Side-chain chemistry of a minibinder against a STAS domain

A largely helical protein surface that mixes nonpolar, hydroxyl and charged side chains poses a chemical problem: a binder must cover the greasy groups without leaving the polar ones cut off from water and unpaired. The site examined here is such a surface, on a STAS domain-containing protein from Dactylosporangium. All structures and effects on binding come from a predictive model and its assessment of the interface, and none is measured.

Target sequence: MGSDLTADREVTRGGPGPVRVTVRLRGLVDLGTQPILERALDEALAVRDVGEIEVDLSGLTLLDSTGIATILHAYRRGATRHIRVRAHGSTGMVHRVLDITGVLAVLTAED

Starting binder, 87 residues: SVDEFLRLHEKGKARFEREKPRNPGEGKALFRRIVEERYRDDPDFPEIRRLAEEVLEEMKSLPFGRQFISAFLVHFEGAIRRLRRRR

The two are predicted to dock like this:
């Protein structure tokens, strides 16, 4: 109950390309805060005409396996609708976990 | 892969909820039991067991418990695939 997570959404409509949604995370993702992350991703996927969702991890100090699974579920749901879900900005322990599991490569893939 | 992470996450989560390890030591013991259950009859088991210990050492800076069991399993399966490609 001592954990805290905030998620801020920014919608960018530029150029002729698809709409981009940035979900900016601060704090920690664990069992107690996972619903906040899940809701933020669900709302991002529901943005009209969204084609790209970018998860900014730079404010996270912890991302556990449940949080990773939550992001990957959004990734899969997006893929079936041609919405690209990516992530950036991980540092410290968060970066290490994403790297060692191979998830970082998936969420940072170019092209 | 994404599918592999999600599959191993669900298995690890279900196993963790059933066995309820209470501290990092019990979490590591659970990881070791999962490895033995899956690979005890594998001809490479001695090397596979050693790889499991290497994974535990490499990731010792992570909090043990339900939070990271899936990461340990995924990393371990990757190590197994690399071992088998050398053969």
């Amino acid at each position: 109950m001592g954990s805290d997570l905030t998620a801020d959404r920014e919608v960018t409509r530029g150029g002729p390309g698809p709409v981009r949604v940035t979900v900016r995370l601060r704090g920690l993702v664990d069992l107690g805060t996972q619903p906040i992350l899940e809701r933020a991703l669900d709302e991002a996927l529901a943005v009209r005409d969204v084609g790209e969702i970018e998860v900014d991890l730079s404010g996270l100090t912890l991302l556990d396996s449940t949080g990773i699974a939550t992001i990957l579920h959004a990734y899969r749901r997006g893929a079936t609708r041609h919405i690209r879900v990516r992530a950036h900005g991980s540092t410290g322990m968060v970066h290490r976990v994403l790297d060692i599991t191979g998830v970082l490569a998936v969420l940072t893939a170019e092209d | 892969s994404v599918d592999e992470f999600l599959r191993l996450h669900e298995k690890g989560k279900a196993r963790f909820e059933r066995e309820k390890p209470r501290n990092p030591g019990e979490g590591k013991a659970l990881f070791r039991r999962i490895v033995e259950e899956r690979y005890r009859d594998d001809p490479d088991f001695p090397e596979i067991r050693r790889l499991a210990e290497e994974v535990l050492e490499e990731m010792k800076s992570l909090p043990f418990g339900r939070q990271f069991i899936s990461a340990f399993l995924v990393h371990f399966e990757g190590a197994i695939r690399r071992l088998r490609r050398r053969r």

Helix 1 of the starting binder lies along the target helix spanning Ser65 to Arg76. Helices 3 and 4 and the loop between them reach the target's Met93 to Thr101 stretch and nearby loops. All mutations are in the binder, and each variant is built on and compared with the current lead, initially the starting design.

The variant p.Phe5Tyr + p.Glu58Lys is much less likely to bind, by the model. Binder Phe5 in helix 1 nestles among target Ser65, Ile68, Ala69, Leu72, Thr101 and Val103, while Glu58 in helix 3 only grazes target Arg96 and Ile100. The variant cannot be placed reliably. Burying a hydroxyl in a mostly nonpolar pocket may be costly, as may putting lysine near an arginine.

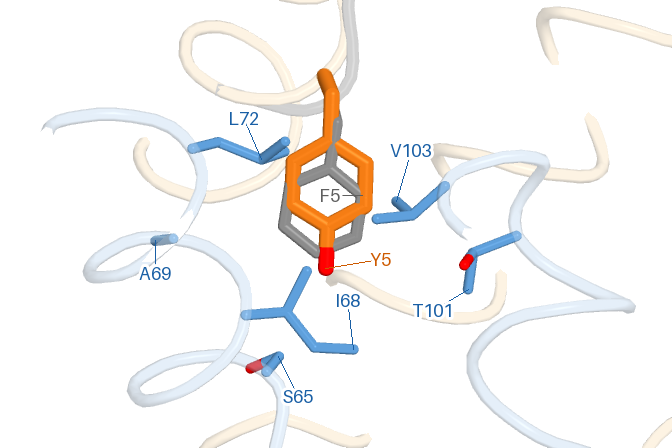
The p.Phe5Tyr site, with the old side chain in gray, the new one in orange, and target residues including Ile68, Leu72 and Val103 in blue. Here and below, any dashes link polar atoms that lie close in one sampled model; the text counts only contacts that most of the models share.

With p.His9Ser + p.Leu62Met, predicted binding becomes far less likely. In the current lead, His9 of helix 1 rests against target Ser65, Thr66 and Ala69, and the binder's loop residue Leu62 meets target Met93. No dependable complex emerges. Serine may be too short to cover the histidine's patch, although the loop mutation could also contribute.

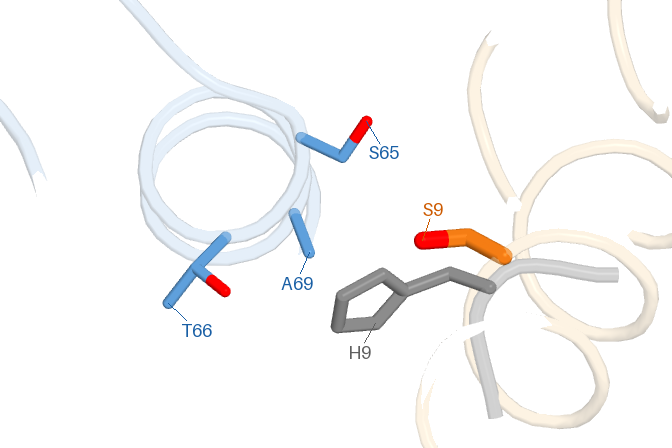
The p.His9Ser site beside target Ser65, Thr66 and Ala69, with the variant overlaid on the earlier pose.

The model rates p.Leu62Ala + p.Gln67His much less likely to bind. Alanine shortens the binder side chain that touches target Met93. Histidine replaces a flexible helix 4 glutamine that lies against target Asp64 and hydrogen-bonds through its backbone to target Ser65. The new arrangement is too uncertain to show which contacts survive.

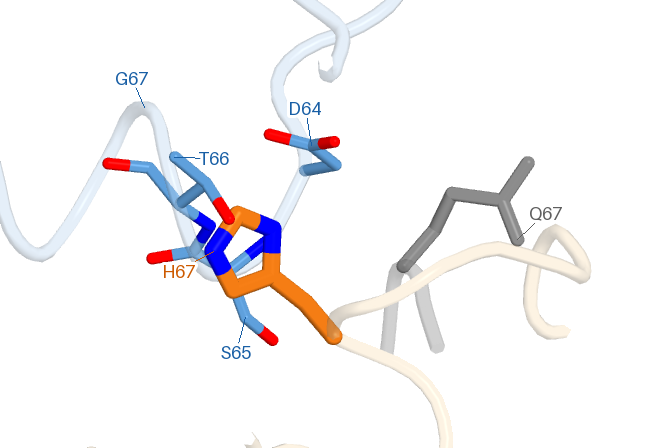
The p.Gln67His site near target Asp64, Ser65 and Thr66, with the variant overlaid on the earlier pose.

For p.His9Tyr + p.Ile69Val, the computed likelihood of binding falls sharply. Tyrosine puts a larger ring where binder His9 meets target Ser65, Thr66 and Ala69, whereas valine trims a helix 4 residue that only brushes target Ser65. A poor fit of the ring is plausible, but there is no trustworthy pose to confirm it.

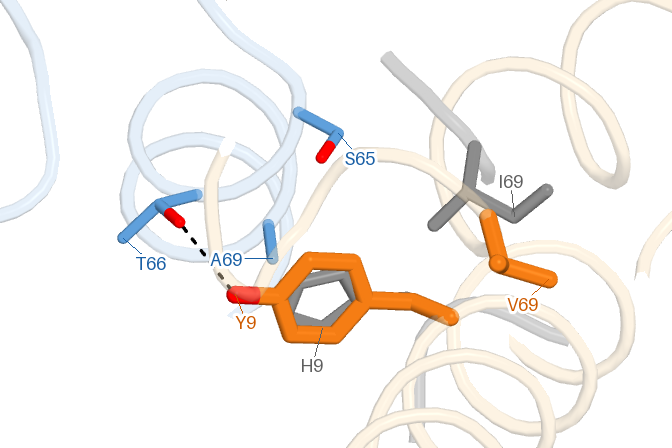
The p.His9Tyr + p.Ile69Val sites with target Ser65, Thr66 and Ala69.

The variant p.Arg66Pro + p.Ala79Leu is much more likely to bind, by the model, and becomes the current lead. Proline keeps the binder loop against target Leu31, and leucine in helix 4 reaches target Ile100, where alanine has no steady contact. The binder also shifts: its His9 gains a hydrogen bond to target Ser65, its Pro63 meets target Leu62, and its Arg82 approaches the like-charged target Arg96. Binder Met59 and Leu62 leave target Ile100 and Met93, respectively, and binder Gln67 loses its bond to the backbone of target Ser65. A stiffer loop and added nonpolar burial may both help.

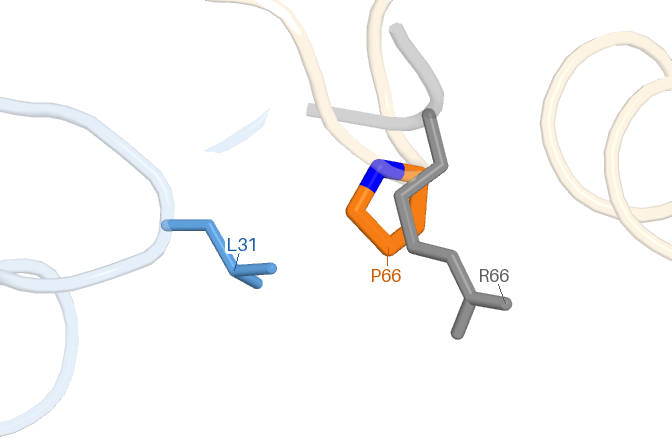
The p.Arg66Pro site beside target Leu31, with the old binder overlaid on the new pose.

Introducing p.Val2Gly + p.Leu6Val makes binding far less likely in the model. In helix 1, Val2 sits against target Leu72, Tyr75, Arg76 and Val106, and Leu6 against target Ala69, Leu72, His73 and Arg76. The variant finds no convincing placement. Both mutations remove nonpolar surface, and glycine may also fray the start of the helix.

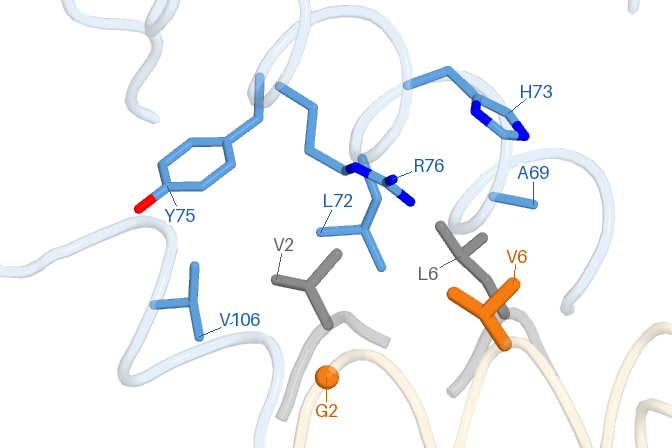
The p.Val2Gly + p.Leu6Val sites near target Leu72, Tyr75 and Arg76, with the variant overlaid on the earlier pose.

The model finds p.Ala71Ser + p.His75Val more likely to bind, and both helix 4 mutations join the current lead. Binder Ser71 keeps alanine's backbone hydrogen bond to target Ser65 and adds hydroxyl bonds to that residue's backbone and side chain. Valine, like histidine, touches target Val97 and Ile100, but may suit these aliphatic partners better. Elsewhere, binder Glu58 gains contact with target Met93, and binder Arg82 is no longer close to target Arg96. The gain cannot be assigned to either mutation alone.

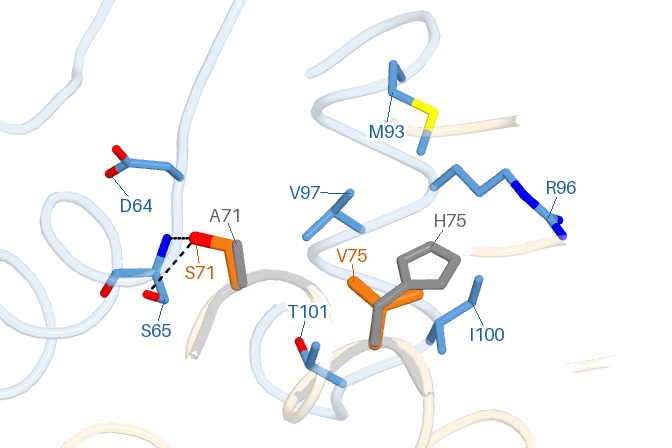
The p.Ala71Ser + p.His75Val sites with target residues including Ser65, Val97 and Ile100.

With p.Val2Arg + p.Asp3Lys, the design is predicted to be much less likely to bind. Binder Val2 occupies the patch around target Leu72 and Val106, and binder Asp3 forms a salt bridge with target Arg76. The variant's position is unresolved, but placing positive charges beside that arginine would be expected to turn attraction into repulsion.

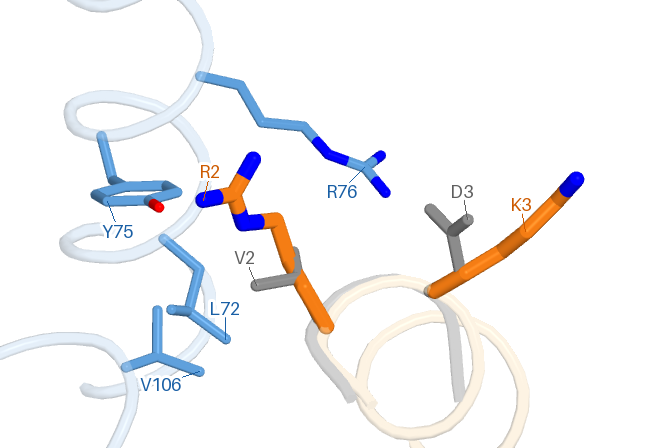
The p.Val2Arg + p.Asp3Lys sites near target Leu72, Tyr75, Arg76 and Val106, with the variant overlaid on the earlier pose.

The variant p.Ser70Ala + p.Arg82Tyr is less likely to bind, by the model. Binder position 70 skims target Ser65 with either side chain. Further along helix 4, Arg82 forms a salt bridge with target Asp99, hydrogen-bonds to its backbone and leans on target Ile100, whereas tyrosine makes no lasting contact. Losing these interactions is the likelier cause.

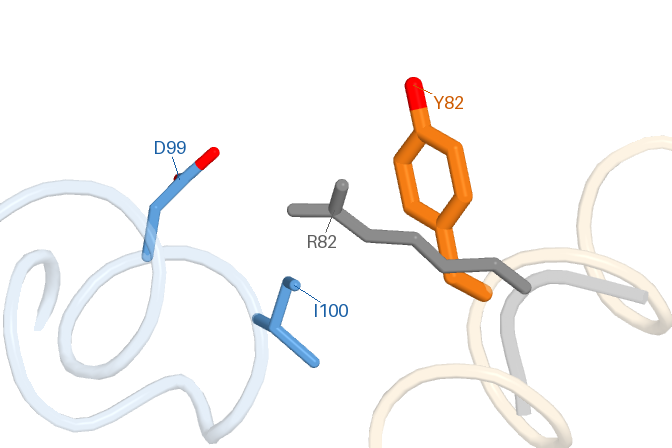
The p.Arg82Tyr site with target Asp99 and Ile100.

Predicted binding is far less likely for p.Val2Gln + p.Ser71Leu. Glutamine retains valine's neighbors and adds a hydrogen bond to target Arg76, but brings a polar amide into a largely nonpolar patch. Leucine lies against target Asp64 and Ser65 without any of serine's hydrogen bonds. Each side chain may therefore have the opposite polarity to what its site prefers.

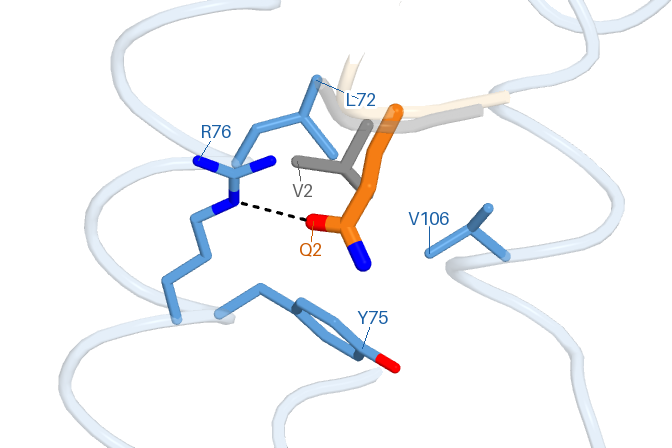
The p.Val2Gln site with target Leu72, Tyr75, Arg76 and Val106.

The pair p.Glu58Arg + p.Val74Asn lowers the modelled likelihood of binding. Binder Glu58 touches target Met93 and forms a salt bridge with target Arg96, which arginine instead confronts with a like charge. In helix 4, Val74 rests on target Thr101, while asparagine hardly reaches it. Binder Ser71 also loses its side-chain bond to the hydroxyl of target Ser65, so charge, packing and hydrogen bonding may all contribute.

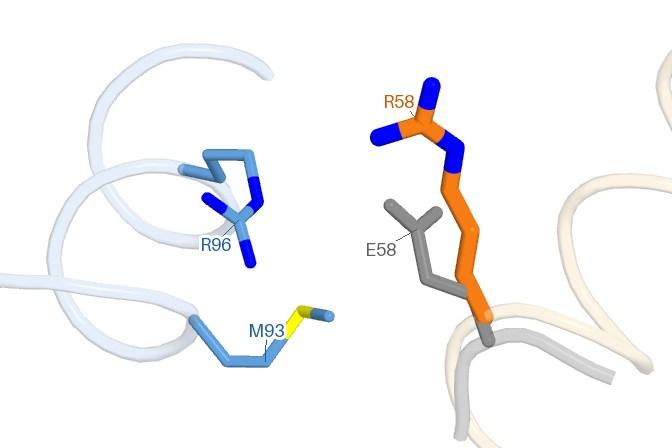
The p.Glu58Arg site with target Met93 and Arg96.

According to the model, p.Gln67Arg + p.Val75Phe is less likely to bind. Binder position 67 moves from target Asp64 to target Leu31 and Thr66. Phenylalanine keeps valine's contacts with target Val97 and Ile100 and extends to target Met93 and Arg96, while binder Glu58 loses touch with that methionine. The ring may gain its extra reach at a neighbor's expense.

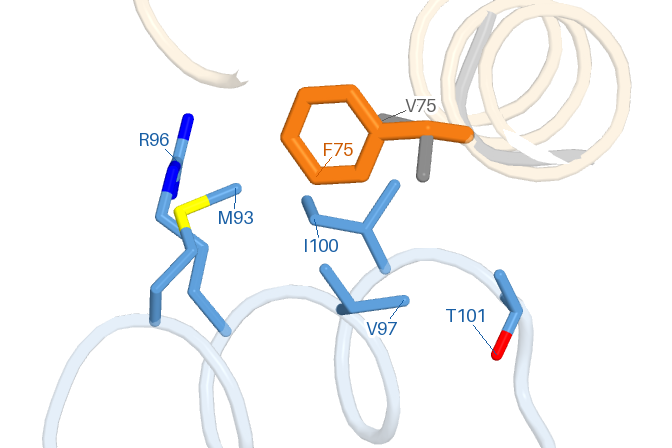
The p.Val75Phe site with target Met93, Arg96, Val97, Ile100 and Thr101.

For p.Val2Phe + p.Gln67His, the model makes binding much less likely. Phenylalanine still meets target Leu72, Tyr75 and Arg76 but misses target Val106, suggesting that the ring cannot settle where valine does. Histidine stays against target Asp64 and adds a hydrogen bond to it. These modest changes do not fully explain so large a drop.

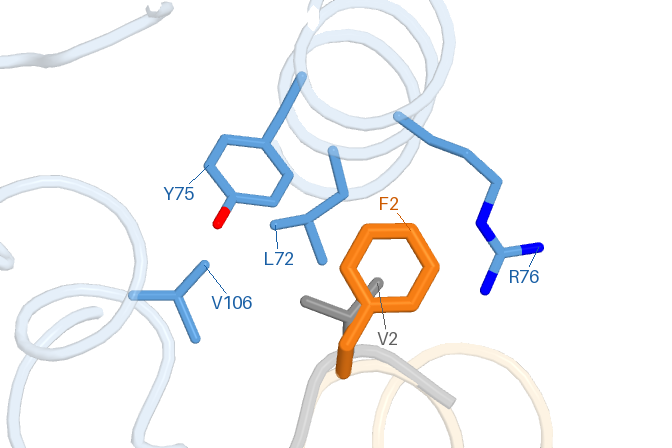
The p.Val2Phe site with target Leu72, Tyr75, Arg76 and Val106.

The variant p.Glu58Phe + p.Ser71Phe is computed to be less likely to bind. Both rings reach target Val97, but the salt bridge to target Arg96 and the hydroxyl bonds to target Ser65 disappear, although the backbone bond from binder position 71 remains. Binder Val75 and Arg82 also lift away from target Ile100. The added aromatic surface apparently does not repay these losses.

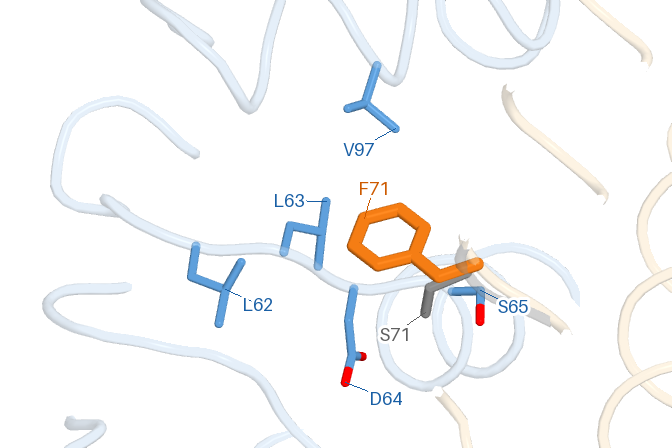
The p.Ser71Phe site with target residues including Asp64, Ser65 and Val97.

With p.Pro63Arg + p.Leu79Arg, the design is about as likely to bind as before, by the model, and the current lead is kept. Binder Arg63 exchanges proline's contact with target Leu62 for salt bridges to target Asp4 and Asp30. Binder Arg79 still lies on target Ile100, presumably through its aliphatic stem, while binder Glu58 stops packing against target Met93 and Arg96. Gains and losses may roughly cancel.

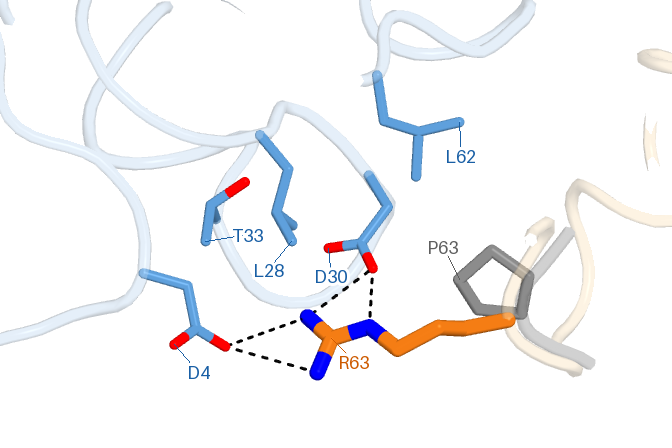
The p.Pro63Arg site with target residues including Asp4, Asp30 and Leu62.

The model judges p.Ser70Tyr + p.Val74Arg far less likely to bind. In the current lead, Ser70 sits at the fringe of target Ser65, and Val74 rests on target Thr101. The larger replacements may keep helix 4 from seating, though the variant yields no reliable structure in which to check this.

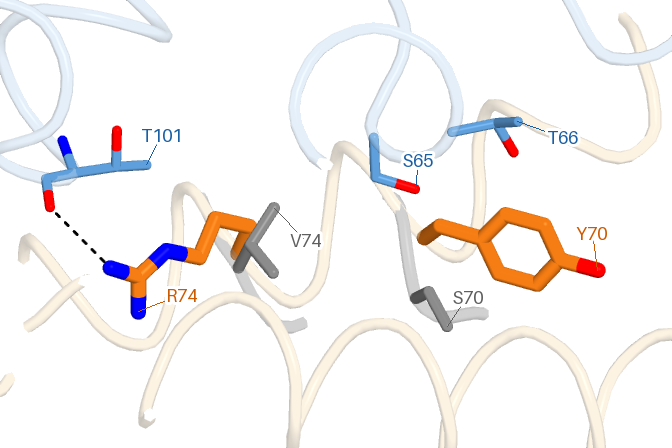
The p.Ser70Tyr + p.Val74Arg sites with target Ser65, Thr66 and Thr101.

Combining p.His9Phe + p.Val74Phe leaves the design much less likely to bind in the prediction. Binder Phe9 covers the same residues as histidine but cannot hydrogen-bond through its ring to target Ser65. Binder Phe74 leaves target Thr101 for that same serine, which binder Phe5 no longer touches. Binder Gln67 trades packing on target Asp64 for hydrogen bonds to it and to target Ser65. Crowding around the serine is one possible explanation.

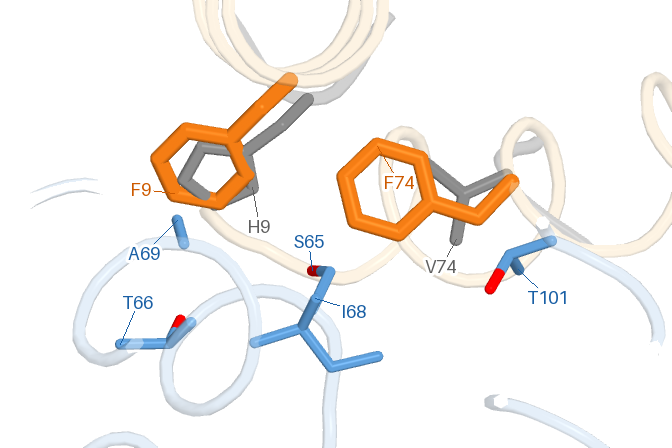
The p.His9Phe + p.Val74Phe sites with target residues including Ser65, Ala69 and Thr101.

By the model, p.Val2Leu + p.Ser71Arg is far less likely to bind. Leucine touches the same target residues as valine. Arginine gains a salt bridge with target Asp64 but gives up the hydrogen bonds to target Ser65, and binder Pro63 and Gln67 lose their hold on target Leu62 and Asp64, respectively. The contacts point toward binder position 71 without clearing the leucine.

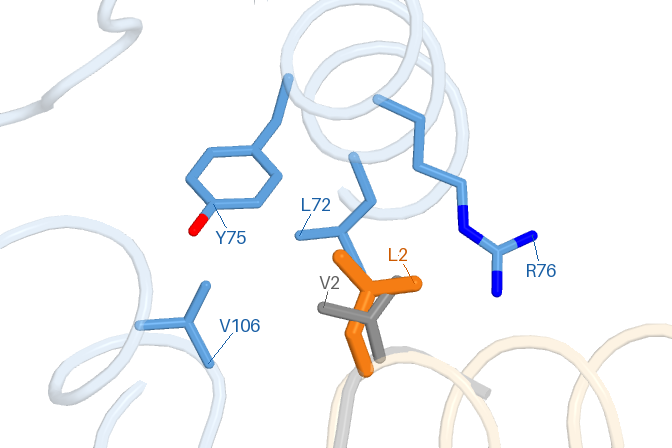
The p.Val2Leu site with target Leu72, Tyr75, Arg76 and Val106.

The variant p.Val2Ile + p.Leu6Gly is predicted to be less likely to bind. Isoleucine preserves valine's contacts, whereas glycine leaves uncovered the surface that binder Leu6 occupies on target Ala69, Leu72 and His73. Lost packing and a more flexible helix 1 are plausible causes.

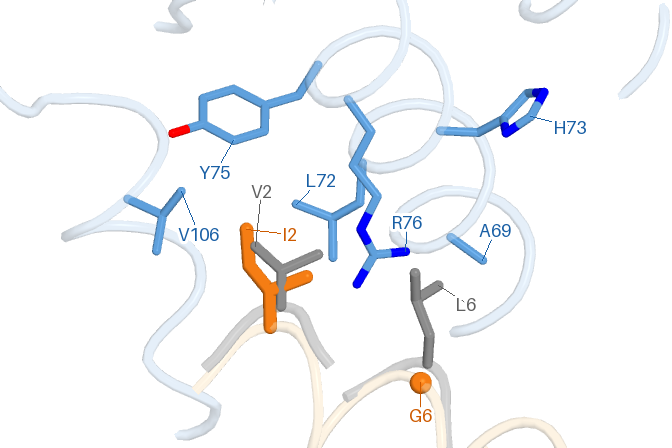
The p.Val2Ile + p.Leu6Gly sites with target residues including Ala69, Leu72, His73 and Val106.

The best design overall carries p.Arg66Pro + p.Ala71Ser + p.His75Val + p.Ala79Leu. The model finds it much more likely to bind than the starting design and is confident of its interface.

Final sequence: SVDEFLRLHEKGKARFEREKPRNPGEGKALFRRIVEERYRDDPDFPEIRRLAEEVLEEMKSLPFGPQFISSFLVVFEGLIRRLRRRR

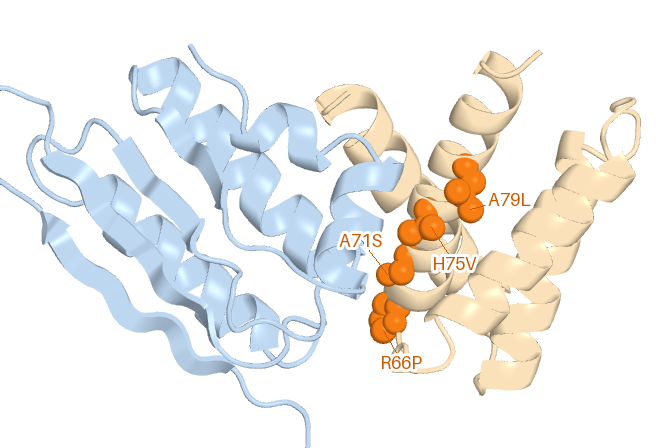
The final complex, with the target in pale blue, the binder in pale orange, and side chains that differ from the start as orange spheres.

The predictions favor a binder that combines closely fitted nonpolar side chains with specific polar partners, although paired mutations make each positional preference an inference. In helix 1, Val2, Phe5 and Leu6 cover the surface around target Leu72. In helix 4, compact Val74 and Val75, together with Leu79, cover target Val97, Ile100 and Thr101. The binder's loop prolines at 63 and 66 meet target Leu62 and Leu31, though arginines at binder positions 63 and 79 are tolerated together.

For target Ser65, the favored partners are the binder's small Ser71 and hydrogen-bonding His9, with binder Gln67 alongside on target Asp64. Charges are best kept complementary: binder Asp3 and Glu58 face target Arg76 and Arg96, and binder Arg82 faces target Asp99, while binder Arg81 bonds to the backbone of target Thr101. On the binder, the predictions argue against shrinking the helix 1 contacts, replacing Val2 or Phe5, placing bulky residues at 71, 74 or 75, and setting positive charge against the target's arginines.